# Mutating a nanobody against a Novosphingobium host attachment protein

The target is a host attachment protein from an unclassified Novosphingobium, possibly just one domain of it. The site combines its two chain ends with nearby strands, loops and helices.

Target sequence: MLLPHAAVVVIVDGHGWSLLRNGGNETEPELHALPLPELVEHNHGSGGRHGSSSGGTSAHQMREDAHAAAVADWLNRQVAGHKLEHIVVIATPRTLGELRRHYTPAVERALVGELAKNLLGRQPQEVLQALRAPLQ

Starting nanobody: QVQLQESGGGLVQAGGSLRLSCAGSGRLSSFSAVAWFRQAPGKEREFVSSIRIRSGAPVYRDSVKGRFTIARDNAANAVYLQMNSLKPEDTAVYYCAATAFSDFSLYWGQGTQVTVSS

Folding the sequences together gives this model.
């Protein structure tokens, strides 16, 4: 596996997230947990269109979408501020889809890869194993 | 499954140059990185160079910095390793490797022989 030094691994689900960083080199990676910053969430899901839907988006889905948007907004700011150069995103397929709607072109270039799994709450060593050998 | 194929190996005199090519069955955009490794007889396979497909950022082992250049060619859908000022200690089988963007699966080519005569 080729994971850049100082690459940040972002693990996201519908409600939470975590951050890890590779303190090792590309061929000998070593993941360590990072402190979580506070996310700024905005009311992106409110509006007449949502309120007029007869079978519409649940309040639950709107909170999950707002969470994904807040994580993406954080990533956008970090990359624009040159605080992140290499990003791996690990999230469920639905959350990945929502995150992608919010990335800037700069974040798109900083993406090293994506893993469509729910690994929130796993130890850094377990996350690293998933990145090395996705399935056995 | 992704298949990688190296080309451009051969026999060359010390001080000479070769250009290795790595092409695959898929688009370069499907990879996170493409790398070159080499294995000399009786030795373990070692990292030579890599390139991040989206950013174009290269990495080199110290012993090849300034002599080797890795580059991607989007038009040819290939990654190249330009090897200049070759030395007998560069003699090895050179392997292309690629990491998939979407699941980090690692793919290997079959290797191409590079022989540098003194």
């Amino acid at each position: 596996m080729l994971l850049p030094h100082a690459a940040v691994v972002v693990i996201v689900d519908g409600h939470g997230w975590s951050l890890l960083r590779n303190g090792g080199n590309e061929t000998e990676p070593e993941l360590h947990a990072l402190p979580l910053p506070e996310l700024v969430e905005h009311n992106h899901g409110s509006g007449g269109r949502h309120g007029s839907s007869s079978g519409g988006t649940s309040a639950h889905q709107m909170r999950e979408d707002a969470h994904a948007a807040a994580v993406a907004d954080w990533l956008n700011r970090q990359v624009a501020g040159h605080k992140l150069e290499h990003i791996v995103v690990i999230a469920t397929p639905r959350t990945l889809g929502e995150l992608r709607r919010h990335y800037t072109p700069a974040v798109e270039r900083a993406l090293v890869g994506e893993l469509a799994k729910n690994l929130l709450g796993r130890q850094p060593q377990e996350v690293l194993q998933a990145l090395r050998a996705p399935l056995q | 499954q992704v298949q990688l194929q190296e080309s451009g190996g051969g026999l060359v005199q010390a001080g000479g140059s070769l250009r290795l090519s790595c092409a695959g069955s898929g688009r370069l955009s499907s990879f996170s990185a493409v790398a070159w490794f080499r294995q000399a007889p009786g030795k373990e396979r070692e990292f030579v160079s890599s390139i991040r497909i989206r950013s174009g950022a290269p990495v080199y082992r110290d012993s090849v910095k300034g002599r080797f250049t890795i580059a991607r060619d989007n038009a040819a859908n290939a990654v190249y390793l330009q090897m200049n000022s070759l030395k007998p200690e560069d003699t090895a089988v050179y392997y292309c490797a690629a990491t998939a963007f979407s699941d980090f699966s690692l793919y290997w080519g079959q290797g191409t022989q590079v022989t540098v005569s003194s």

Numbering runs sequentially along each chain, not by an antibody scheme. All structures and outcomes here are computed predictions, unverified by experiment. Throughout, mutated residues are the nanobody's, and the partners they touch are the target's.

## Step 1: R52F/S102T/D103T

In CDR2, Arg52 formed a salt bridge with target Glu26, hydrogen-bonded to Leu2's backbone and lay against Leu2 and Pro4. CDR3's Ser102 and Asp103 only grazed Glu114 and Leu115.

The predicted effect was strongly positive, and all three mutations were kept. Phe52 gave up the polar bonds but contacted Leu2, Pro4, Glu26 and Val112, while both threonines stayed peripheral. Nanobody Ser55 gained hydrogen bonds to target His86 and Arg109, and Phe47 reached target Glu26. A ring plausibly suits this largely nonpolar patch, though no mutation was isolated.

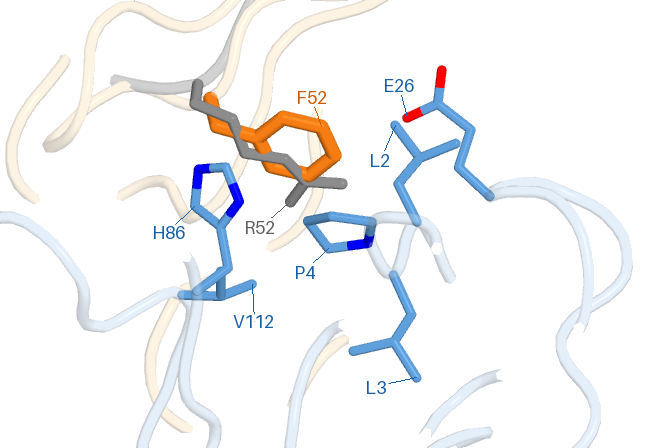
R52F (old side chain gray, new orange) beside target Leu2, Pro4, Glu26 and Val112 (blue). Only one of the repeated predictions is pictured each time, with dashes for its possible hydrogen bonds; the text follows the consensus of the predictions, so the two can differ.

## Step 2: S50Y/T99L/T103R

Ser50 hydrogen-bonded to target Glu26, Thr99 rested on Met1, and Thr103 brushed Ala133.

The variant ranked far below the best design so far and was dropped. It had no reliable placement, so its contacts are unknown. Tyrosine may be too large to replace serine's short hydrogen bond.

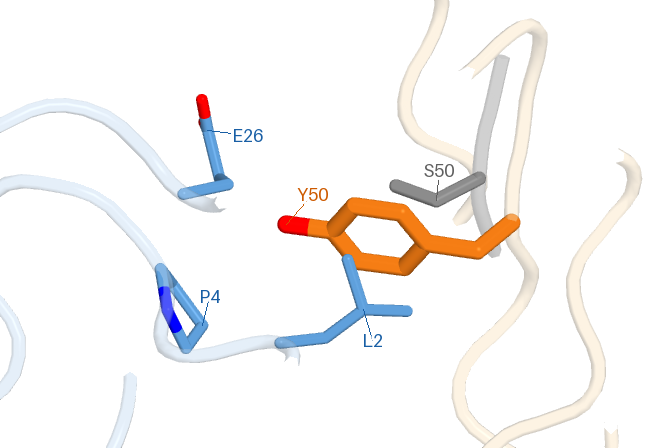
S50Y near target Leu2, Pro4 and Glu26.

## Step 3: R54K/V59I/F101L

Arg54 bonded to target Glu108's backbone and touched Arg109 and Leu111. Val59 met Glu26. Phe101 covered Leu111 through Glu114, with a backbone-to-backbone hydrogen bond to Glu114.

Conservative as they look, these mutations had a strongly negative predicted effect and were discarded. The docking became uncertain, perhaps because leucine lacks the ring's flat surface and lysine lacks arginine's spread of hydrogen-bond donors.

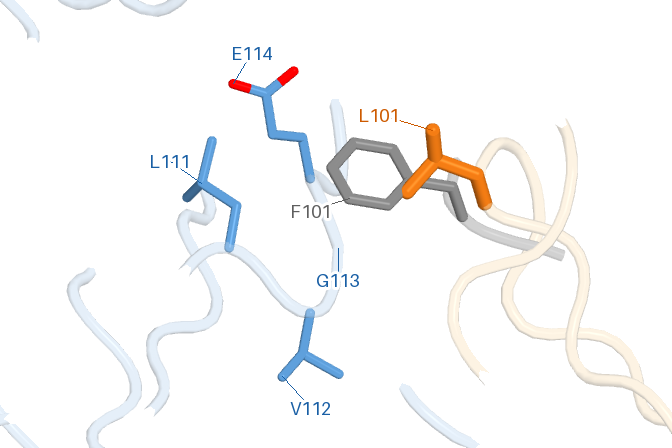
F101L overlaid on the earlier pose, along target Leu111 to Glu114.

## Step 4: F52M/S55T/A57P

Phe52 occupied the target's Leu2/Pro4/Val112 patch, Ser55 bonded to His86 and Arg109's backbone, and Ala57 skimmed His86.

This set ranked much lower, with no dependable binding mode, and was set aside. Proline and branched threonine could have distorted CDR2, while methionine is floppier than a ring.

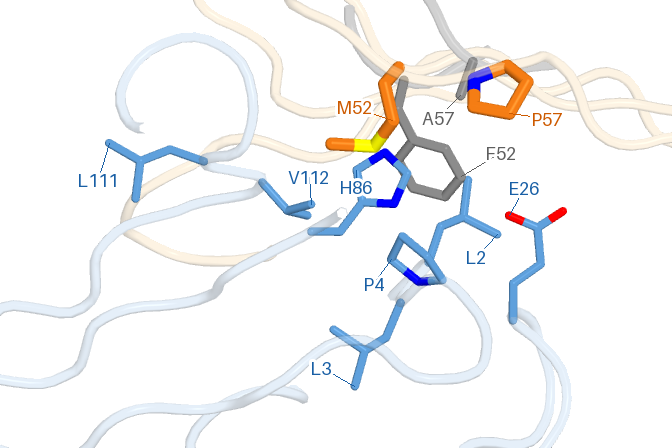
F52M and A57P overlaid on the earlier pose, near target Leu2, Pro4, His86 and Val112.

## Step 5: S32R/S50G/F52S

CDR1's Ser32 hydrogen-bonded to target Val112's backbone, Ser50 held Glu26, and Phe52 lay across the nonpolar patch.

A steep fall in rank ruled these out. No convincing complex emerged, possibly because a hydroxyl and a ring were lost while arginine crowded Val112.

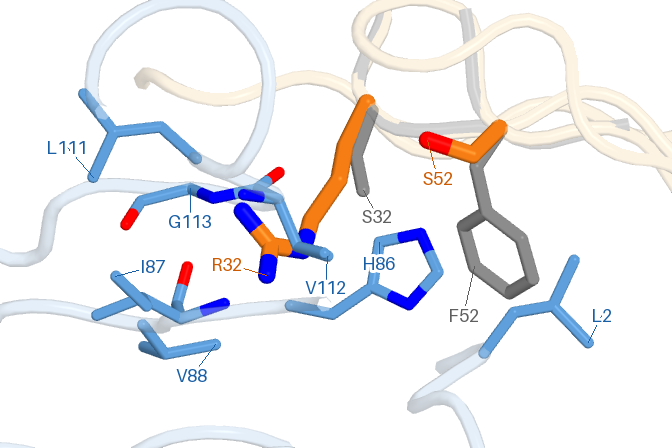
F52S and S32R overlaid on the earlier pose, near target Leu2, Leu111 and Val112.

## Step 6: R54P/F104L/S105K

Arg54 bonded to target Glu108. Phe104 nestled among Met1, Val88, Gly113, Leu115 and Leu131, and Ser105 lightly touched Ala133 and Pro134.

The predicted effect was sharply negative, so nothing was kept. The pose was unresolved. Proline removes arginine's donors and constrains the loop, but either other mutation could have contributed.

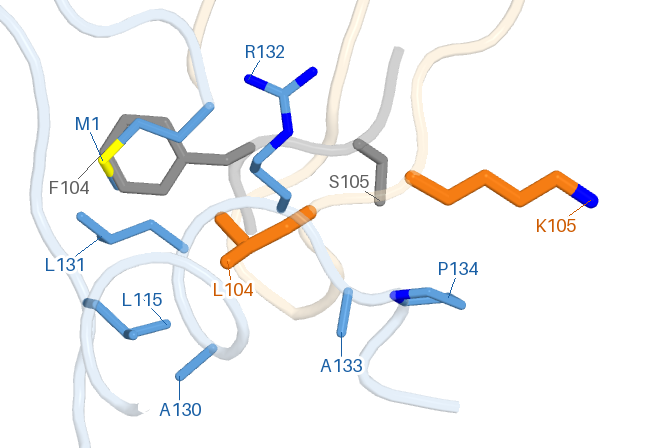
F104L and S105K near target Met1, Leu115, Leu131 and Pro134.

## Step 7: F52M/F101Q/S105W

Phe52 and Phe101 both contacted target Val112 and their respective neighboring patches, while Ser105 sat at the margin by Pro134.

The variant ranked far lower, could not be placed reliably and was abandoned. Removing both rings probably cost nonpolar contact, and tryptophan may not have fitted.

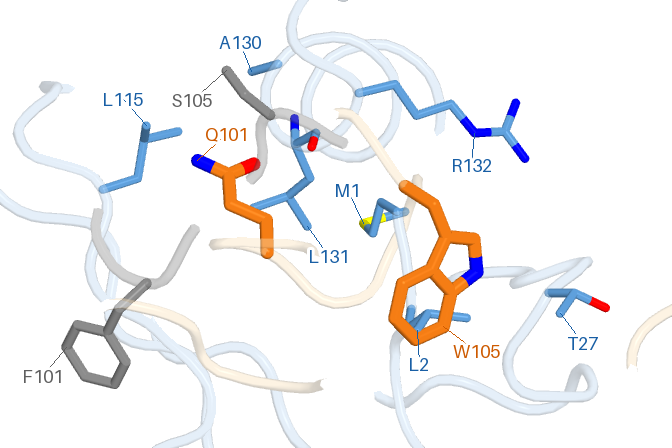
F101Q and S105W overlaid on the earlier pose, with target Met1, Leu2, Leu115 and Leu131.

## Step 8: P58I/F104L/S105A

Pro58 had no lasting target contact. Phe104 sat among Met1, Val88, Gly113, Leu115 and Leu131, and Ser105 grazed Ala133 and Pro134.

This combination ranked higher and became the best design so far. Leu104 now met target Met1 and Leu3, Ala105 skimmed Leu131 through Pro134, and Ile58 made no steady contact. Nanobody Leu106 gained target Met1 and Leu2, and Thr103 bonded to Ala133's backbone, while Ala33 lost Leu2 and Thr99 lost Met1.

CDR3 seems to have resettled around the target's termini. Since F104L also appeared in step 6, its effect depends on the accompanying mutations or was outweighed there.

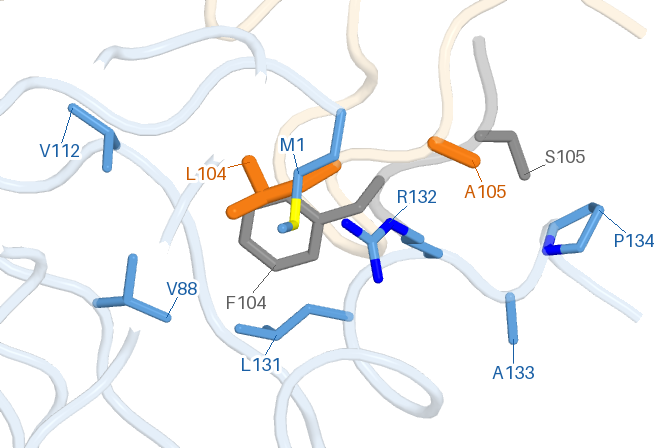
F104L and S105A near target Met1, Val88 and Leu131 to Pro134.

## Step 9: S32W/V59W/L106M

Ser32 bonded to target Val112, Val59 leaned on Glu26, and Leu106 touched Met1 and Leu2.

The predicted effect was heavily negative, and the set was dropped. No clear pose remained; two tryptophans may have overfilled spaces suited to small residues.

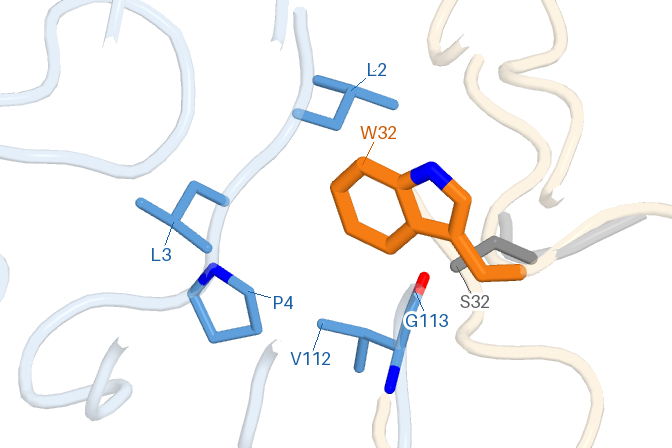
S32W overlaid on the earlier pose, near target Leu2, Pro4 and Val112.

## Step 10: F52R/T102F/A105W

Phe52 contacted target Leu2, Pro4 and Val112. Thr102 brushed Glu114, Leu115 and Leu135, and Ala105 skimmed Leu131 through Pro134.

The variant fell far down the ranking and was not kept. Its placement was uncertain, and with two bulky additions in CDR3, restoring arginine was no clean test of position 52.

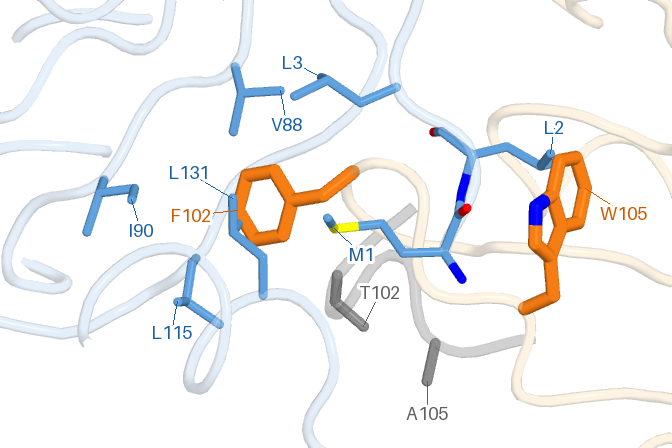
T102F and A105W overlaid on the earlier pose, near target Met1, Val88, Leu115 and Leu131.

## Step 11: R54Y/S55E/L106R

Arg54 and Ser55 hydrogen-bonded to target Glu108, Arg109 and His86 between them, while Leu106 covered Met1 and Leu2.

These ranked much lower and were discarded, with no trustworthy complex. Likely costs include disrupted CDR2 bonds and a charge against nonpolar side chains.

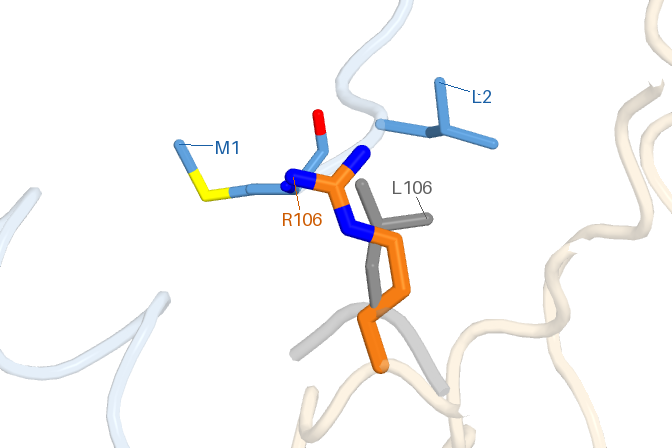
L106R overlaid on the earlier pose, beside target Met1 and Leu2.

## Step 12: F52Y/S55I/L106F

Phe52 and Leu106 both touched target Leu2, and Ser55 bonded to His86 and Arg109.

A large negative predicted effect left the best design so far unchanged. The docking was indeterminate. Isoleucine cannot replace serine's hydroxyl, and the other two side chains may have been too big.

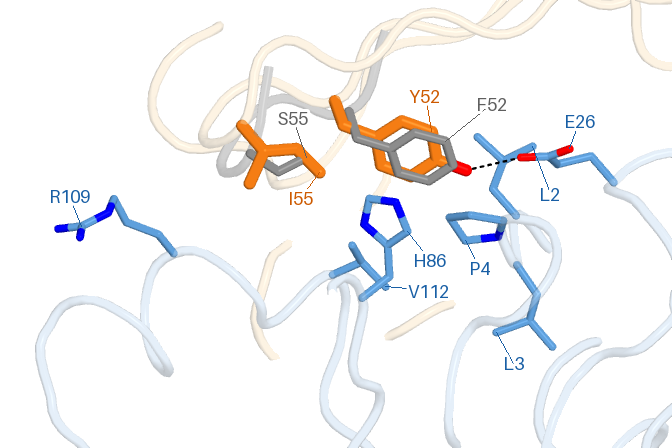
F52Y and S55I near target Leu2, Pro4, His86 and Arg109.

## Step 13: S32A/A35P/F101H

Ser32 bonded to target Val112, Ala35 grazed Leu2, and Phe101 lay along Leu111 through Glu114.

Ranking far lower, this variant was also dropped, without a credible pose. Alanine lacks the hydroxyl, histidine is more polar than phenylalanine, and proline may disturb the nanobody's fold.

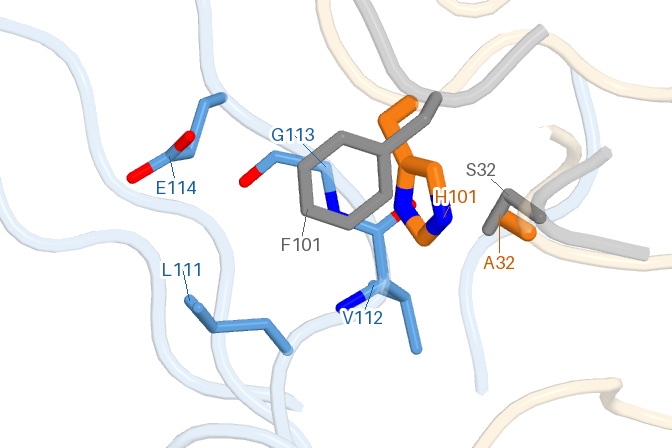
F101H and S32A overlaid on the earlier pose, along target Leu111 to Glu114.

## Step 14: S32I/R54K/L104M

Ser32 and Arg54 bonded to the target backbone at Val112 and Glu108 respectively, and Leu104 touched Met1 and Leu3.

The predicted effect was severely negative, and none was retained. No stable placement was found, plausibly because both backbone contacts were compromised.

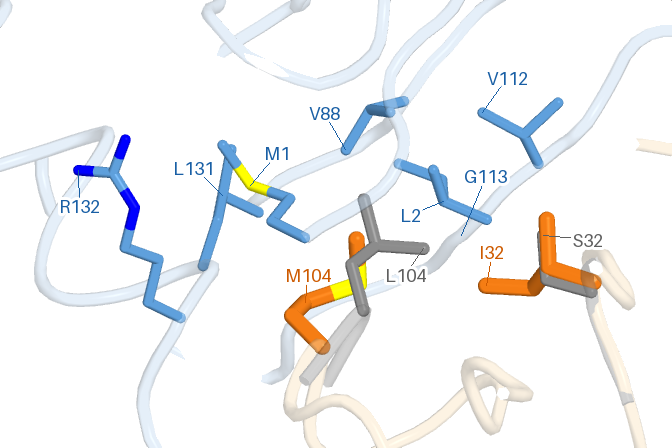
L104M and S32I overlaid on the earlier pose, near target Met1, Leu2 and Val112.

## Step 15: R54W/F101Y/L106H

Arg54 bonded to target Glu108, Phe101 covered Leu111 through Glu114, and Leu106 met Met1 and Leu2.

This set ranked far lower and was rejected. With no reliable pose, the cause is unclear, though added polarity at two nonpolar contacts could matter.

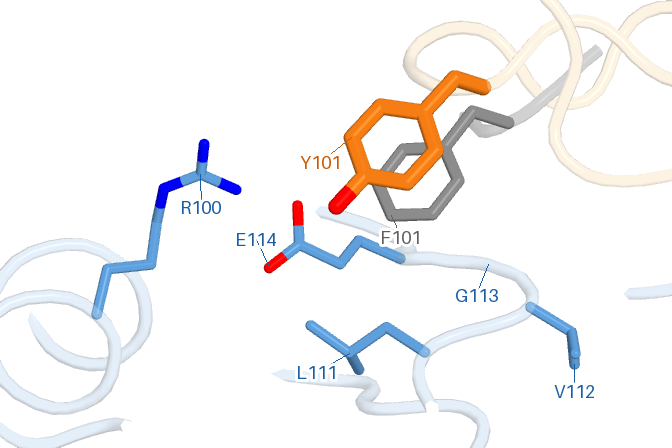
F101Y along target Leu111 to Glu114.

## The resulting design

The overall best came from step 8 and carried R52F/P58I/S102T/D103T/F104L/S105A. It ranked far above the start, with a confidently predicted interface.

Final sequence: QVQLQESGGGLVQAGGSLRLSCAGSGRLSSFSAVAWFRQAPGKEREFVSSIFIRSGAIVYRDSVKGRFTIARDNAANAVYLQMNSLKPEDTAVYYCAATAFTTLALYWGQGTQVTVSS

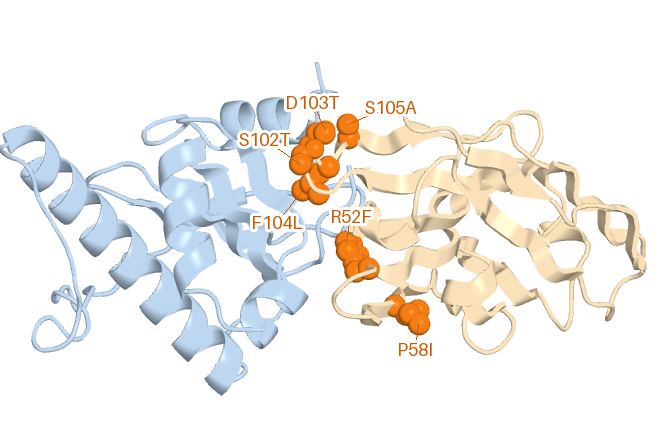
The final complex, with the target pale blue, the nanobody pale orange and its changed side chains as orange spheres.

## What this target wants

The predictions favor nonpolar coverage: nanobody Phe52 on target Leu2, Pro4 and Val112, Phe101 along Leu111 to Glu114, and Leu104 and Leu106 at the N-terminus.

They also favor hydrogen bonds around those contacts: from nanobody Ser32, Ser50 and Ser55 to target Val112, Glu26 and His86 respectively, and from Arg54, Thr103 and Tyr107 to the target backbone at Glu108, Ala133 and Leu135.

They disfavor replacing those serines, Arg54 or either ring, adding bulk at 105, and introducing prolines in CDR1 or CDR2. Because mutations always came in threes, these warnings apply to combinations, and some individual substitutions may be harmless.